Researcher: The target is bacteriophage lambda head decoration protein D, from Cetobacterium: MKKTEIKTKVLVAGNDITPTTYKMPCTAGEYKSGTIVEWDTSTKKMKPATAAANMFGIIVEDITVGENGMALVYVTGRFDFTECIIPTVHGESKLDYQIKGKEIGIFFAE

The starting nanobody, numbered sequentially along its chain, is: EVQLVESGGGVVQPGGSLRLSCVASRILTAIDVFAWYRQTPGNQRDWLATITGGGSTFYADSVKGRFTVSRDNAKNTVYLQMNSLRPEDTALYYCRDRLGDYWGQGTLVTVSS

In silico complex, binder last:
């Protein structure tokens, strides 16, 4: 009998806030499920967020985006912050993402 | 492009109620997310409440239990019902369309004894 442990990323943390998605143009690259993204007004494409204040949404699933490619992005919902991928920014914490998230319809649970 | 027009501001006594409206220039859909903010002189805008297209609502702790955000998509309008008003609620109130990043012009609320 073999025993296999599978660790599954569970990004959506509840359904009390309907998770909604929008297909967004993204800069070319690899995106992991849970990557927090921001809108780059100069390129008109999503990119990995550079600060909590710039959060637009959260990448739905692992995807490699080519030139002029698209990715699904959660724009509302309840999410597990520990499953999110964020930049390293001195002085920022989970609280900064919680504050911004409430403004845009993204709630972070424990 | 979206234009947003706030209204319903005015002078009210402490403990009173006021209902603000934000009329959008386009039909509101399930993906539209709107928020209310306020600003006092010399300070940054403070977030108050958000409503999603699906009807979910979020509130700042300072207004939770006193303010209620709602929407009427048939009228292209978002509302902020403000109850139990206090002098510290005196501010210029704005609505914002988050996906298009548009702001209204603001409506003034004065709470005076």
């Amino acid at each position: 009998m073999k025993k296999t442990e599978i660790k599954t990323k569970v990004l959506v943390a509840g359904n009390d806030i309907t998770p909604t998605t929008y297909k967004m143009p993204c800069t070319a690259g690899e995106y992991k499920s849970g990557t927090i993204v921001e809108w780059d007004t100069s390129t008109k494409k999503m990119k990995p967020a550079t600060a909590a204040a710039n959060m637009f949404g959260i990448i739905v699933e692992d995807i490699t985006v080519g030139e002029n490619g698209m990715a699904l992005v959660y724009v509302t919902g309840r999410f597990d912050f520990t499953e999110c991928i964020i930049p390293t920014v001195h002085g920022e914490s989970k609280l900064d993402y919680q504050i911004k998230g409430k403004e845009i319809g993204i709630f972070f649970a424990e | 492009e979206v234009q947003l027009v706030e209204s319903g501001g005015g002078v009210v006594q402490p403990g009173g109620s006021l209902r603000l409206s934000c009329v959008a220039s386009r039909i509101l859909t399930a993906i539209d997310v709107f928020a209310w903010y306020r600003q006092t002189p010399g300070n940054q805008r403070d977030w108050l409440a958000t409503i999603t297209g699906g009807g979910s609502t979020f509130y700042a702790d300072s207004v939770k239990g006193r303010f209620t955000v709602s929407r009427d998509n048939a009228k292209n309008t978002v509302y902020l019902q403000m109850n139990s008003l206090r002098p510290e609620d005196t501010a210029l109130y704005y609505c914002r369309d988050r996906l298009g990043d548009y702001w209204g012009q603001g409506t003034l609320v004065t709470v005076s004894s």

Where do they meet?

Modeller: The target offers strands bearing Tyr22, Phe56, Val75, Thr76 and Phe107, loop residues such as Ile17 and Gly105, and a helical stretch from Lys102 to Ile104. The nanobody uses all three CDR loops, plus framework residues Tyr37 and Trp47. Every structure and outcome here is predicted, and none is measured. Each trial is compared with the parent, the best design up to that point.

Researcher: What does R98Y in CDR3 do?

Modeller: It is predicted to destabilize the complex greatly. Arg98 hydrogen-bonds to the target's backbone at Phe56, Val75 and Ile104, while the tyrosine variant has no reliable binding pose. A rigid ring with one hydroxyl probably cannot replace arginine's spread of hydrogen-bond donors.

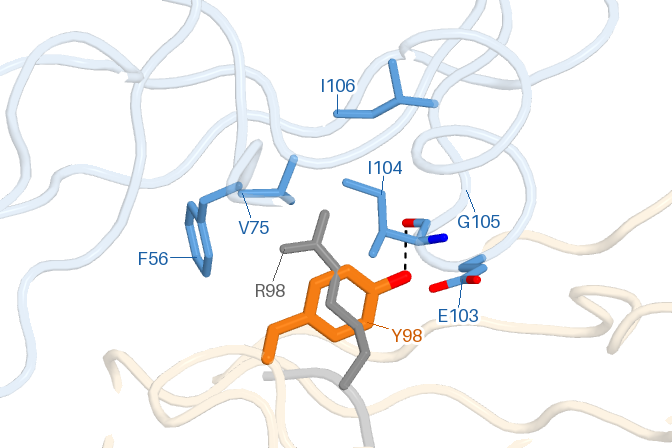
R98Y, with the old side chain gray, the new one orange, and target residues including Phe56, Val75 and Ile104 blue. These views use one predicted model apiece and draw its polar contacts as dashes; the description keeps to bonds found in a majority of the models.

Researcher: And G54D in CDR2 with D101S in CDR3?

Modeller: The pair scores below the parent. Neither original residue has a consistent contact with the target, and the variant cannot be placed with confidence, so the contacts leave this loss unexplained.

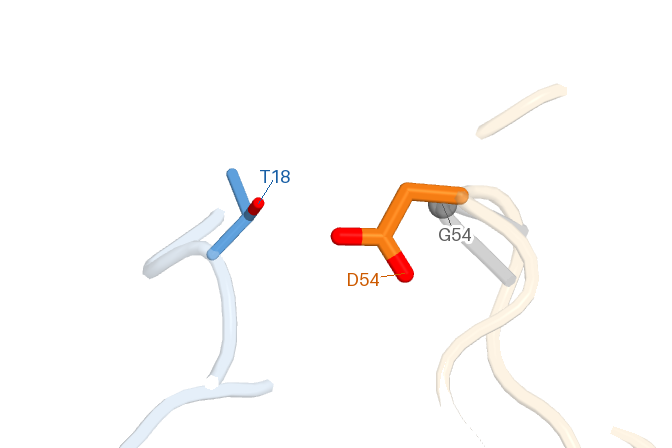
G54D and the target's Thr18, with the variant overlaid on the parent's pose.

Researcher: How does L99I in CDR3 fare?

Modeller: This replacement is predicted to stabilize the complex, and the variant becomes the parent. Leu99 rests against the target's Phe56, whereas Ile99 lies against its Tyr22 and Val75. Branching nearer the backbone may suit that hydrophobic patch. The binder's Arg96 also gains a salt bridge to the target's Glu103, although binder residues Val33 and Thr50 give up contacts with the helix.

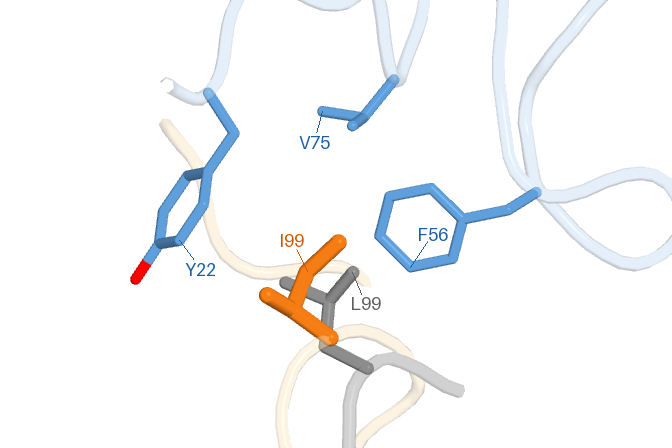
L99I beside the target's Tyr22, Phe56 and Val75.

Researcher: What about F58Y in CDR2?

Modeller: It scores far below the parent, with no dependable pose. Phe58 nestles against the target's Ile17, Lys102, Gly105 and Phe107. Tyrosine adds only a hydroxyl at the ring's tip, which may find neither room nor a hydrogen-bond partner there.

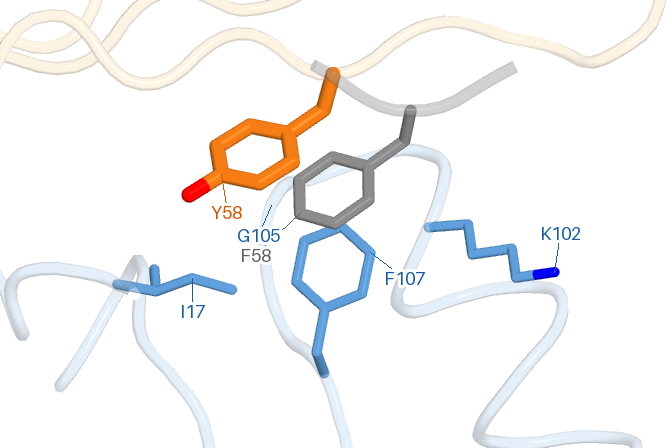
F58Y among the target's Ile17, Lys102, Gly105 and Phe107.

Researcher: Suppose I31Y in CDR1 comes with T50L in CDR2.

Modeller: Together they are expected to reduce affinity sharply. Ile31 leans on the target's Tyr22, and Thr50 sits against its Glu103, hydrogen-bonding to that residue's backbone. Leucine has no hydroxyl to offer, but the variant's pose is uncertain and this trial cannot divide the blame.

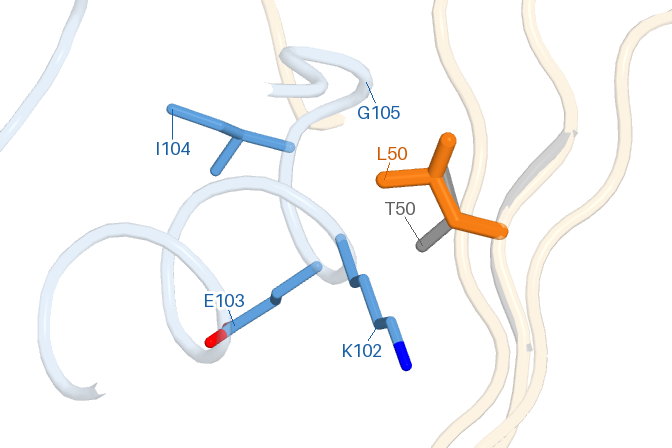
T50L by the target's Lys102 to Gly105, with the variant overlaid on the parent's pose.

Researcher: What comes of T52S in CDR2?

Modeller: It is predicted to destabilize the complex. Thr52 fits against the target's Thr76, while serine, a methyl group smaller, only grazes Thr76 and Thr20. The binder's Arg98 also loses its bond to the target's Val75 backbone. New polar contacts from binder residues Trp47 and Asp61 apparently do not compensate.

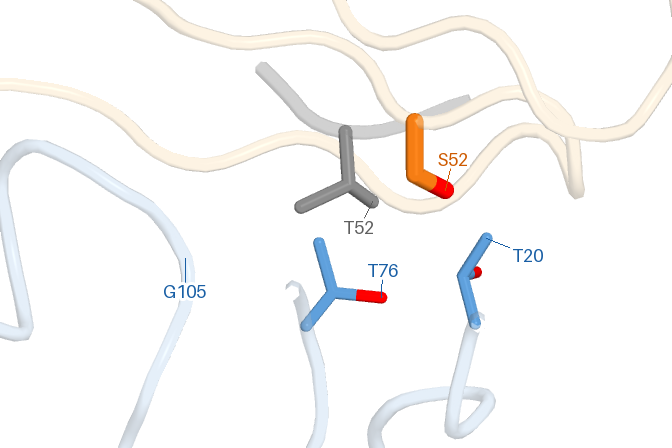
T52S near the target's Thr20, Thr76 and Gly105.

Researcher: And I99L together with D101N?

Modeller: That combination scores below the parent. Leu99 leaves the target's Tyr22 and Val75 for its Trp39 and Phe56, and the binder's Arg96 loses its salt bridge. Asn101 merely brushes the target's Thr41. Undoing the earlier isoleucine gain is a plausible cause, though the asparagine may contribute.

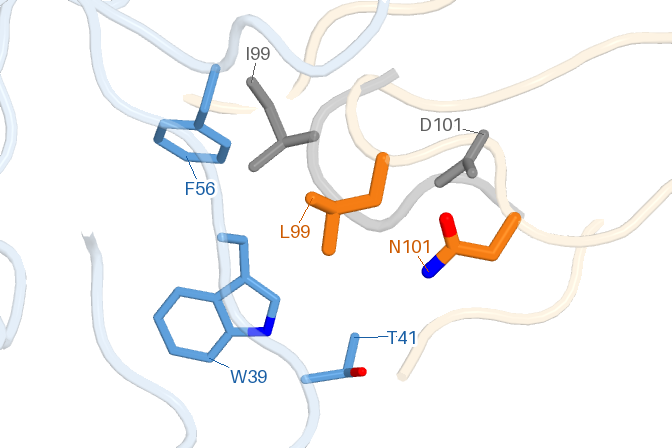
I99L and D101N with the target's Trp39, Thr41 and Phe56, the parent overlaid on the new pose.

Researcher: What happens with I31R and F58W?

Modeller: They are expected to enhance affinity, and both enter the parent. Ile31 only rests on the target's Tyr22. Arg31 lies along Thr20 and Tyr22 and hydrogen-bonds to the Thr21 backbone, while its own backbone bonds to Tyr22. Trp58 adds a bond to the target's Lys102 backbone but loses Ile17. The binder's Asp61 gains a salt bridge to that lysine, and its Thr50 and Thr52 lose packing. This trial alone cannot credit either replacement.

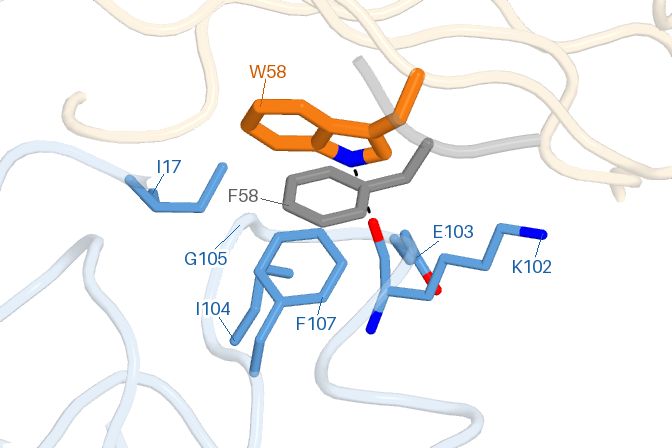
F58W with the target's Ile17, Lys102 to Gly105, and Phe107.

Researcher: How about D32L in CDR1 with R96G in CDR3?

Modeller: A large drop in affinity is expected, and no convincing pose emerges. Asp32 hardly reaches the target's Tyr22, but Arg96, despite lying near the target's like-charged Lys100, pairs with its Glu103. Glycine removes that salt bridge and may loosen the loop, though the leucine could also do harm.

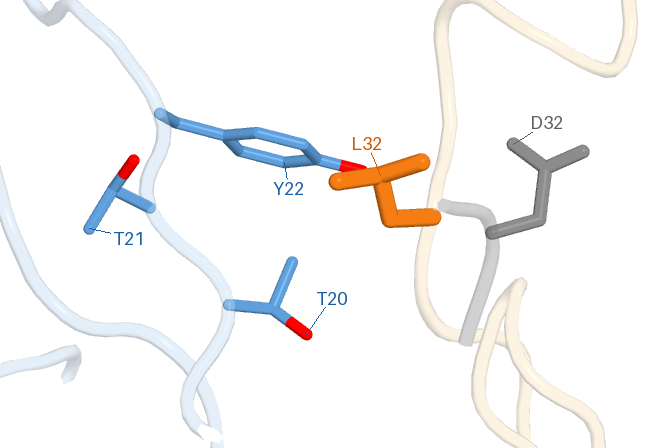
D32L next to the target's Thr20, Thr21 and Tyr22.

Researcher: And T50Q with Y59N, both in CDR2?

Modeller: These are predicted to destabilize the complex severely, leaving the pose unresolved. Thr50 bonds to the target's Glu103 backbone, and the backbone of Tyr59 bonds to the target's Lys102. Glutamine may be too long for threonine's place, but the two effects cannot be separated.

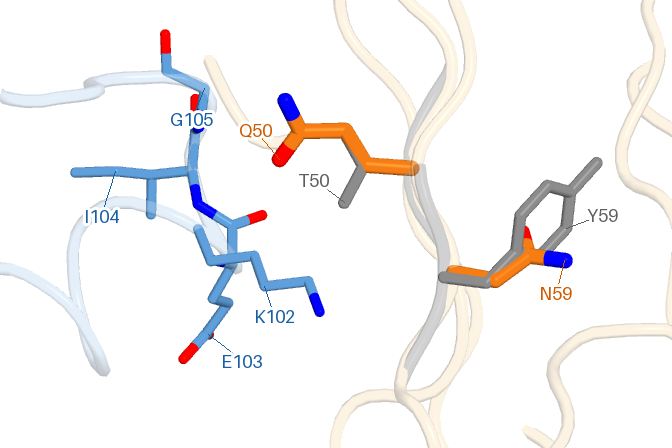
T50Q and Y59N by the target's Lys102 to Gly105, with the variant overlaid on the parent's pose.

Researcher: What does W58F do in this parent?

Modeller: It scores above the parent and is carried forward. Phenylalanine gives up tryptophan's hydrogen bond to the target's Lys102, and the binder's Asp61 salt bridge goes too. In return, the ring regains the target's Ile17, and binder residues Thr50, Thr52 and Ser56 settle against the surface. Close fit seems to matter more here than those polar contacts. The design now differs from the L99I parent only by I31R, so the arginine is a predicted gain in its own right.

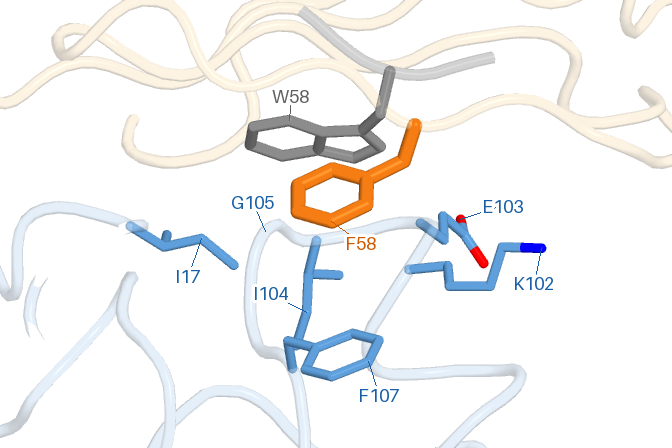
W58F with the target's Ile17, Lys102 to Gly105, and Phe107.

Researcher: Take G54S with I99L.

Modeller: The variant falls far below the parent in score. Ser54, like the glycine, only skims the target's Thr18. Leu99 keeps the target's Tyr22 but trades Val75 for Phe56. The binder's Arg96 loses its salt bridge, and its Ser56 and Phe58 lose some packing. Leucine again looks unfavorable, though serine might also strain a turn that suits glycine.

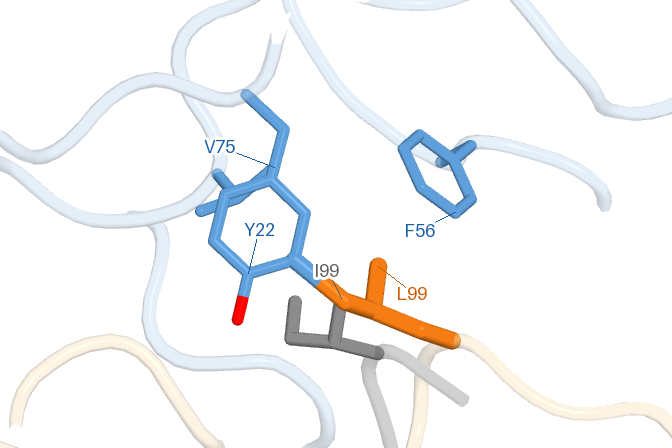
I99L beside the target's Tyr22, Phe56 and Val75.

Researcher: What about R31N with I99V?

Modeller: They are expected to reduce affinity greatly. Asn31 keeps its backbone bond to the target's Tyr22 but lacks arginine's bond to the Thr21 backbone. Val99 meets the same target residues as isoleucine, Tyr22 and Val75, with a smaller side chain. The binder's Ser56 also slips off the target's Ile17. Either shortening could be responsible.

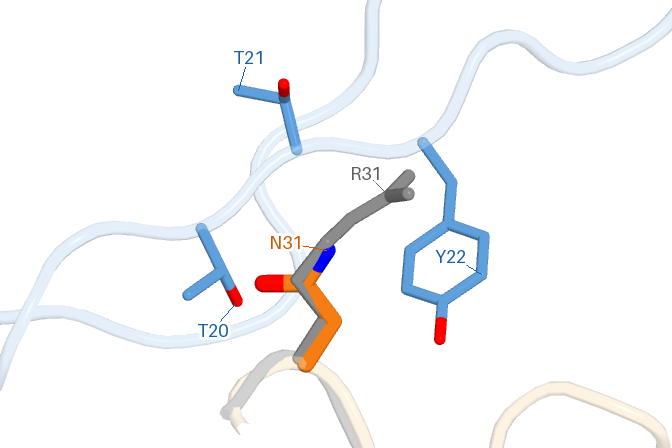
R31N alongside the target's Thr20, Thr21 and Tyr22.

Researcher: How does R98L fare?

Modeller: It is predicted to destabilize the complex heavily, and no trustworthy pose remains. Leucine's side chain cannot make arginine's hydrogen bonds to the target's backbone at Phe56, Val75 and Ile104. Taken with the tyrosine result, this suggests that a spot lined with hydrophobic residues can still need a polar partner for its backbone.

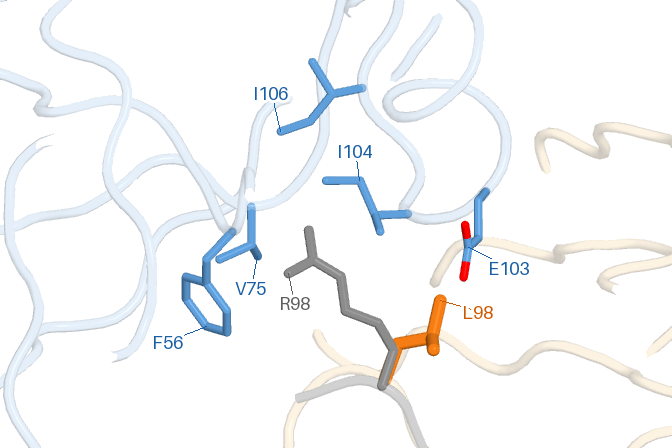
R98L near the target's Phe56, Val75 and Ile104, with the variant overlaid on the parent's pose.

Researcher: And V33R in CDR1?

Modeller: This replacement scores far below the parent. Val33 makes only glancing contact with the target's Thr76 and Ile104, and the arginine variant has no settled pose. Light contact need not mean spare room, and a long, charged side chain may crowd this part of the interface.

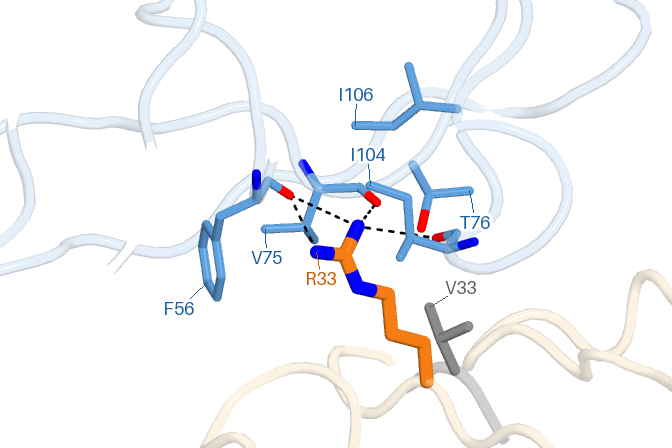
V33R with target residues including Thr76 and Ile104.

Researcher: What does R31N do alone?

Modeller: It is expected to reduce affinity. Asn31 lies against the target's Thr20 and Tyr22 and retains its own backbone bond, but seems too short to reach the Thr21 backbone. The loss is larger when I99V accompanies it in the same parent, which suggests that valine carries a cost too, perhaps by filling its patch less fully.

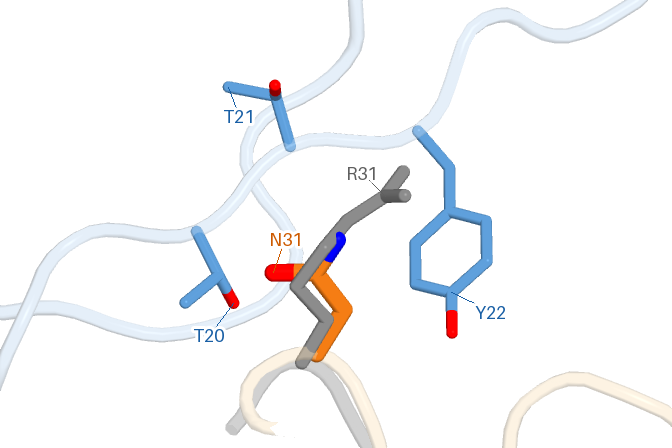
R31N with the target's Thr20, Thr21 and Tyr22.

Researcher: What about S56E in CDR2 with I99L?

Modeller: The pair is predicted to destabilize the complex substantially. Glu56 keeps serine's contact with the target's Ile17 and adds hydrogen bonds to its Thr18. However, Leu99 loses the target's Tyr22, the binder's Arg31 loses its backbone bond to that residue, and Phe58 parts from the target's Lys102 and Gly105. The new bonds apparently do not offset this, though glutamate's own effect remains unknown.

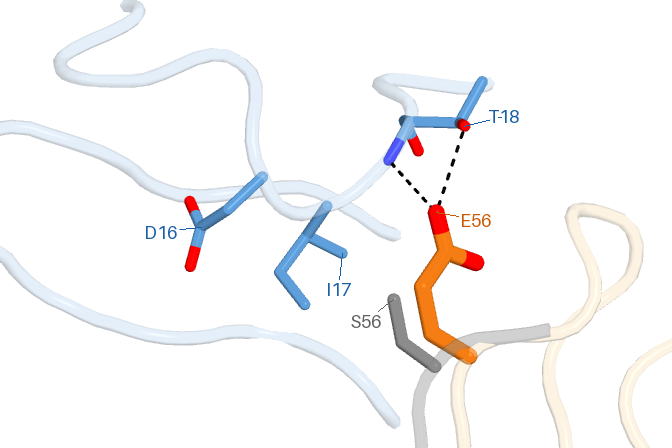
S56E next to the target's Asp16, Ile17 and Thr18.

Researcher: And T50L by itself?

Modeller: It scores far below the parent and cannot be positioned reliably. Leucine is bulkier than Thr50 and lacks the hydroxyl for bonding to the target's Glu103 backbone. This replacement could thus explain the loss seen with I31Y, leaving that tyrosine's effect open. Since the glutamine variant also fares poorly, both small size and polarity probably matter.

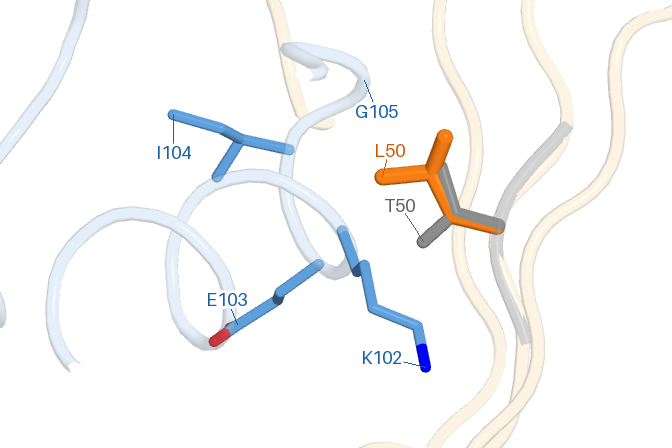
T50L against the target's Lys102 to Gly105, with the variant overlaid on the parent's pose.

Researcher: Which design is best overall?

Modeller: The one carrying I31R and L99I, which scores far above the start and has a confidently predicted interface.

Its sequence is: EVQLVESGGGVVQPGGSLRLSCVASRILTARDVFAWYRQTPGNQRDWLATITGGGSTFYADSVKGRFTVSRDNAKNTVYLQMNSLRPEDTALYYCRDRIGDYWGQGTLVTVSS

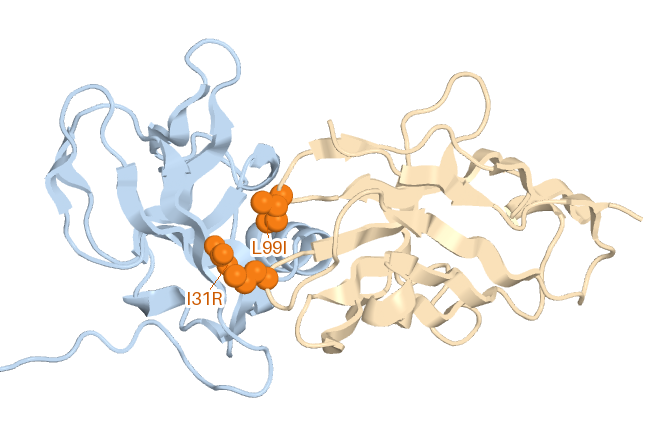
The whole final complex, with the target pale blue, the binder pale orange and the side chains that differ from the start as orange spheres.

Researcher: What does this target want from a binder?

Modeller: The predictions favor side chains that reach its exposed backbone. On the binder, that means Arg98 for the target's Phe56, Val75 and Ile104, Arg31 for its Thr21, and a small, polar Thr50 for its Glu103. That glutamate also takes a hydrogen bond from the binder's Tyr37 and a salt bridge from Arg96, with Trp47 lying against it.

They also favor closely matched packing: the binder's Ile99 on the target's Tyr22 and Val75, Phe58 between its Ile17 and Phe107, and Thr52 on its Thr76.

They weigh against tyrosine or leucine at binder position 98, leucine at 50, arginine at 33, tyrosine or tryptophan at 58, and shorter side chains at 31, 52 and probably 99, where leucine also does less well. In these models, an added hydrogen bond tends not to pay when the surrounding packing is lost.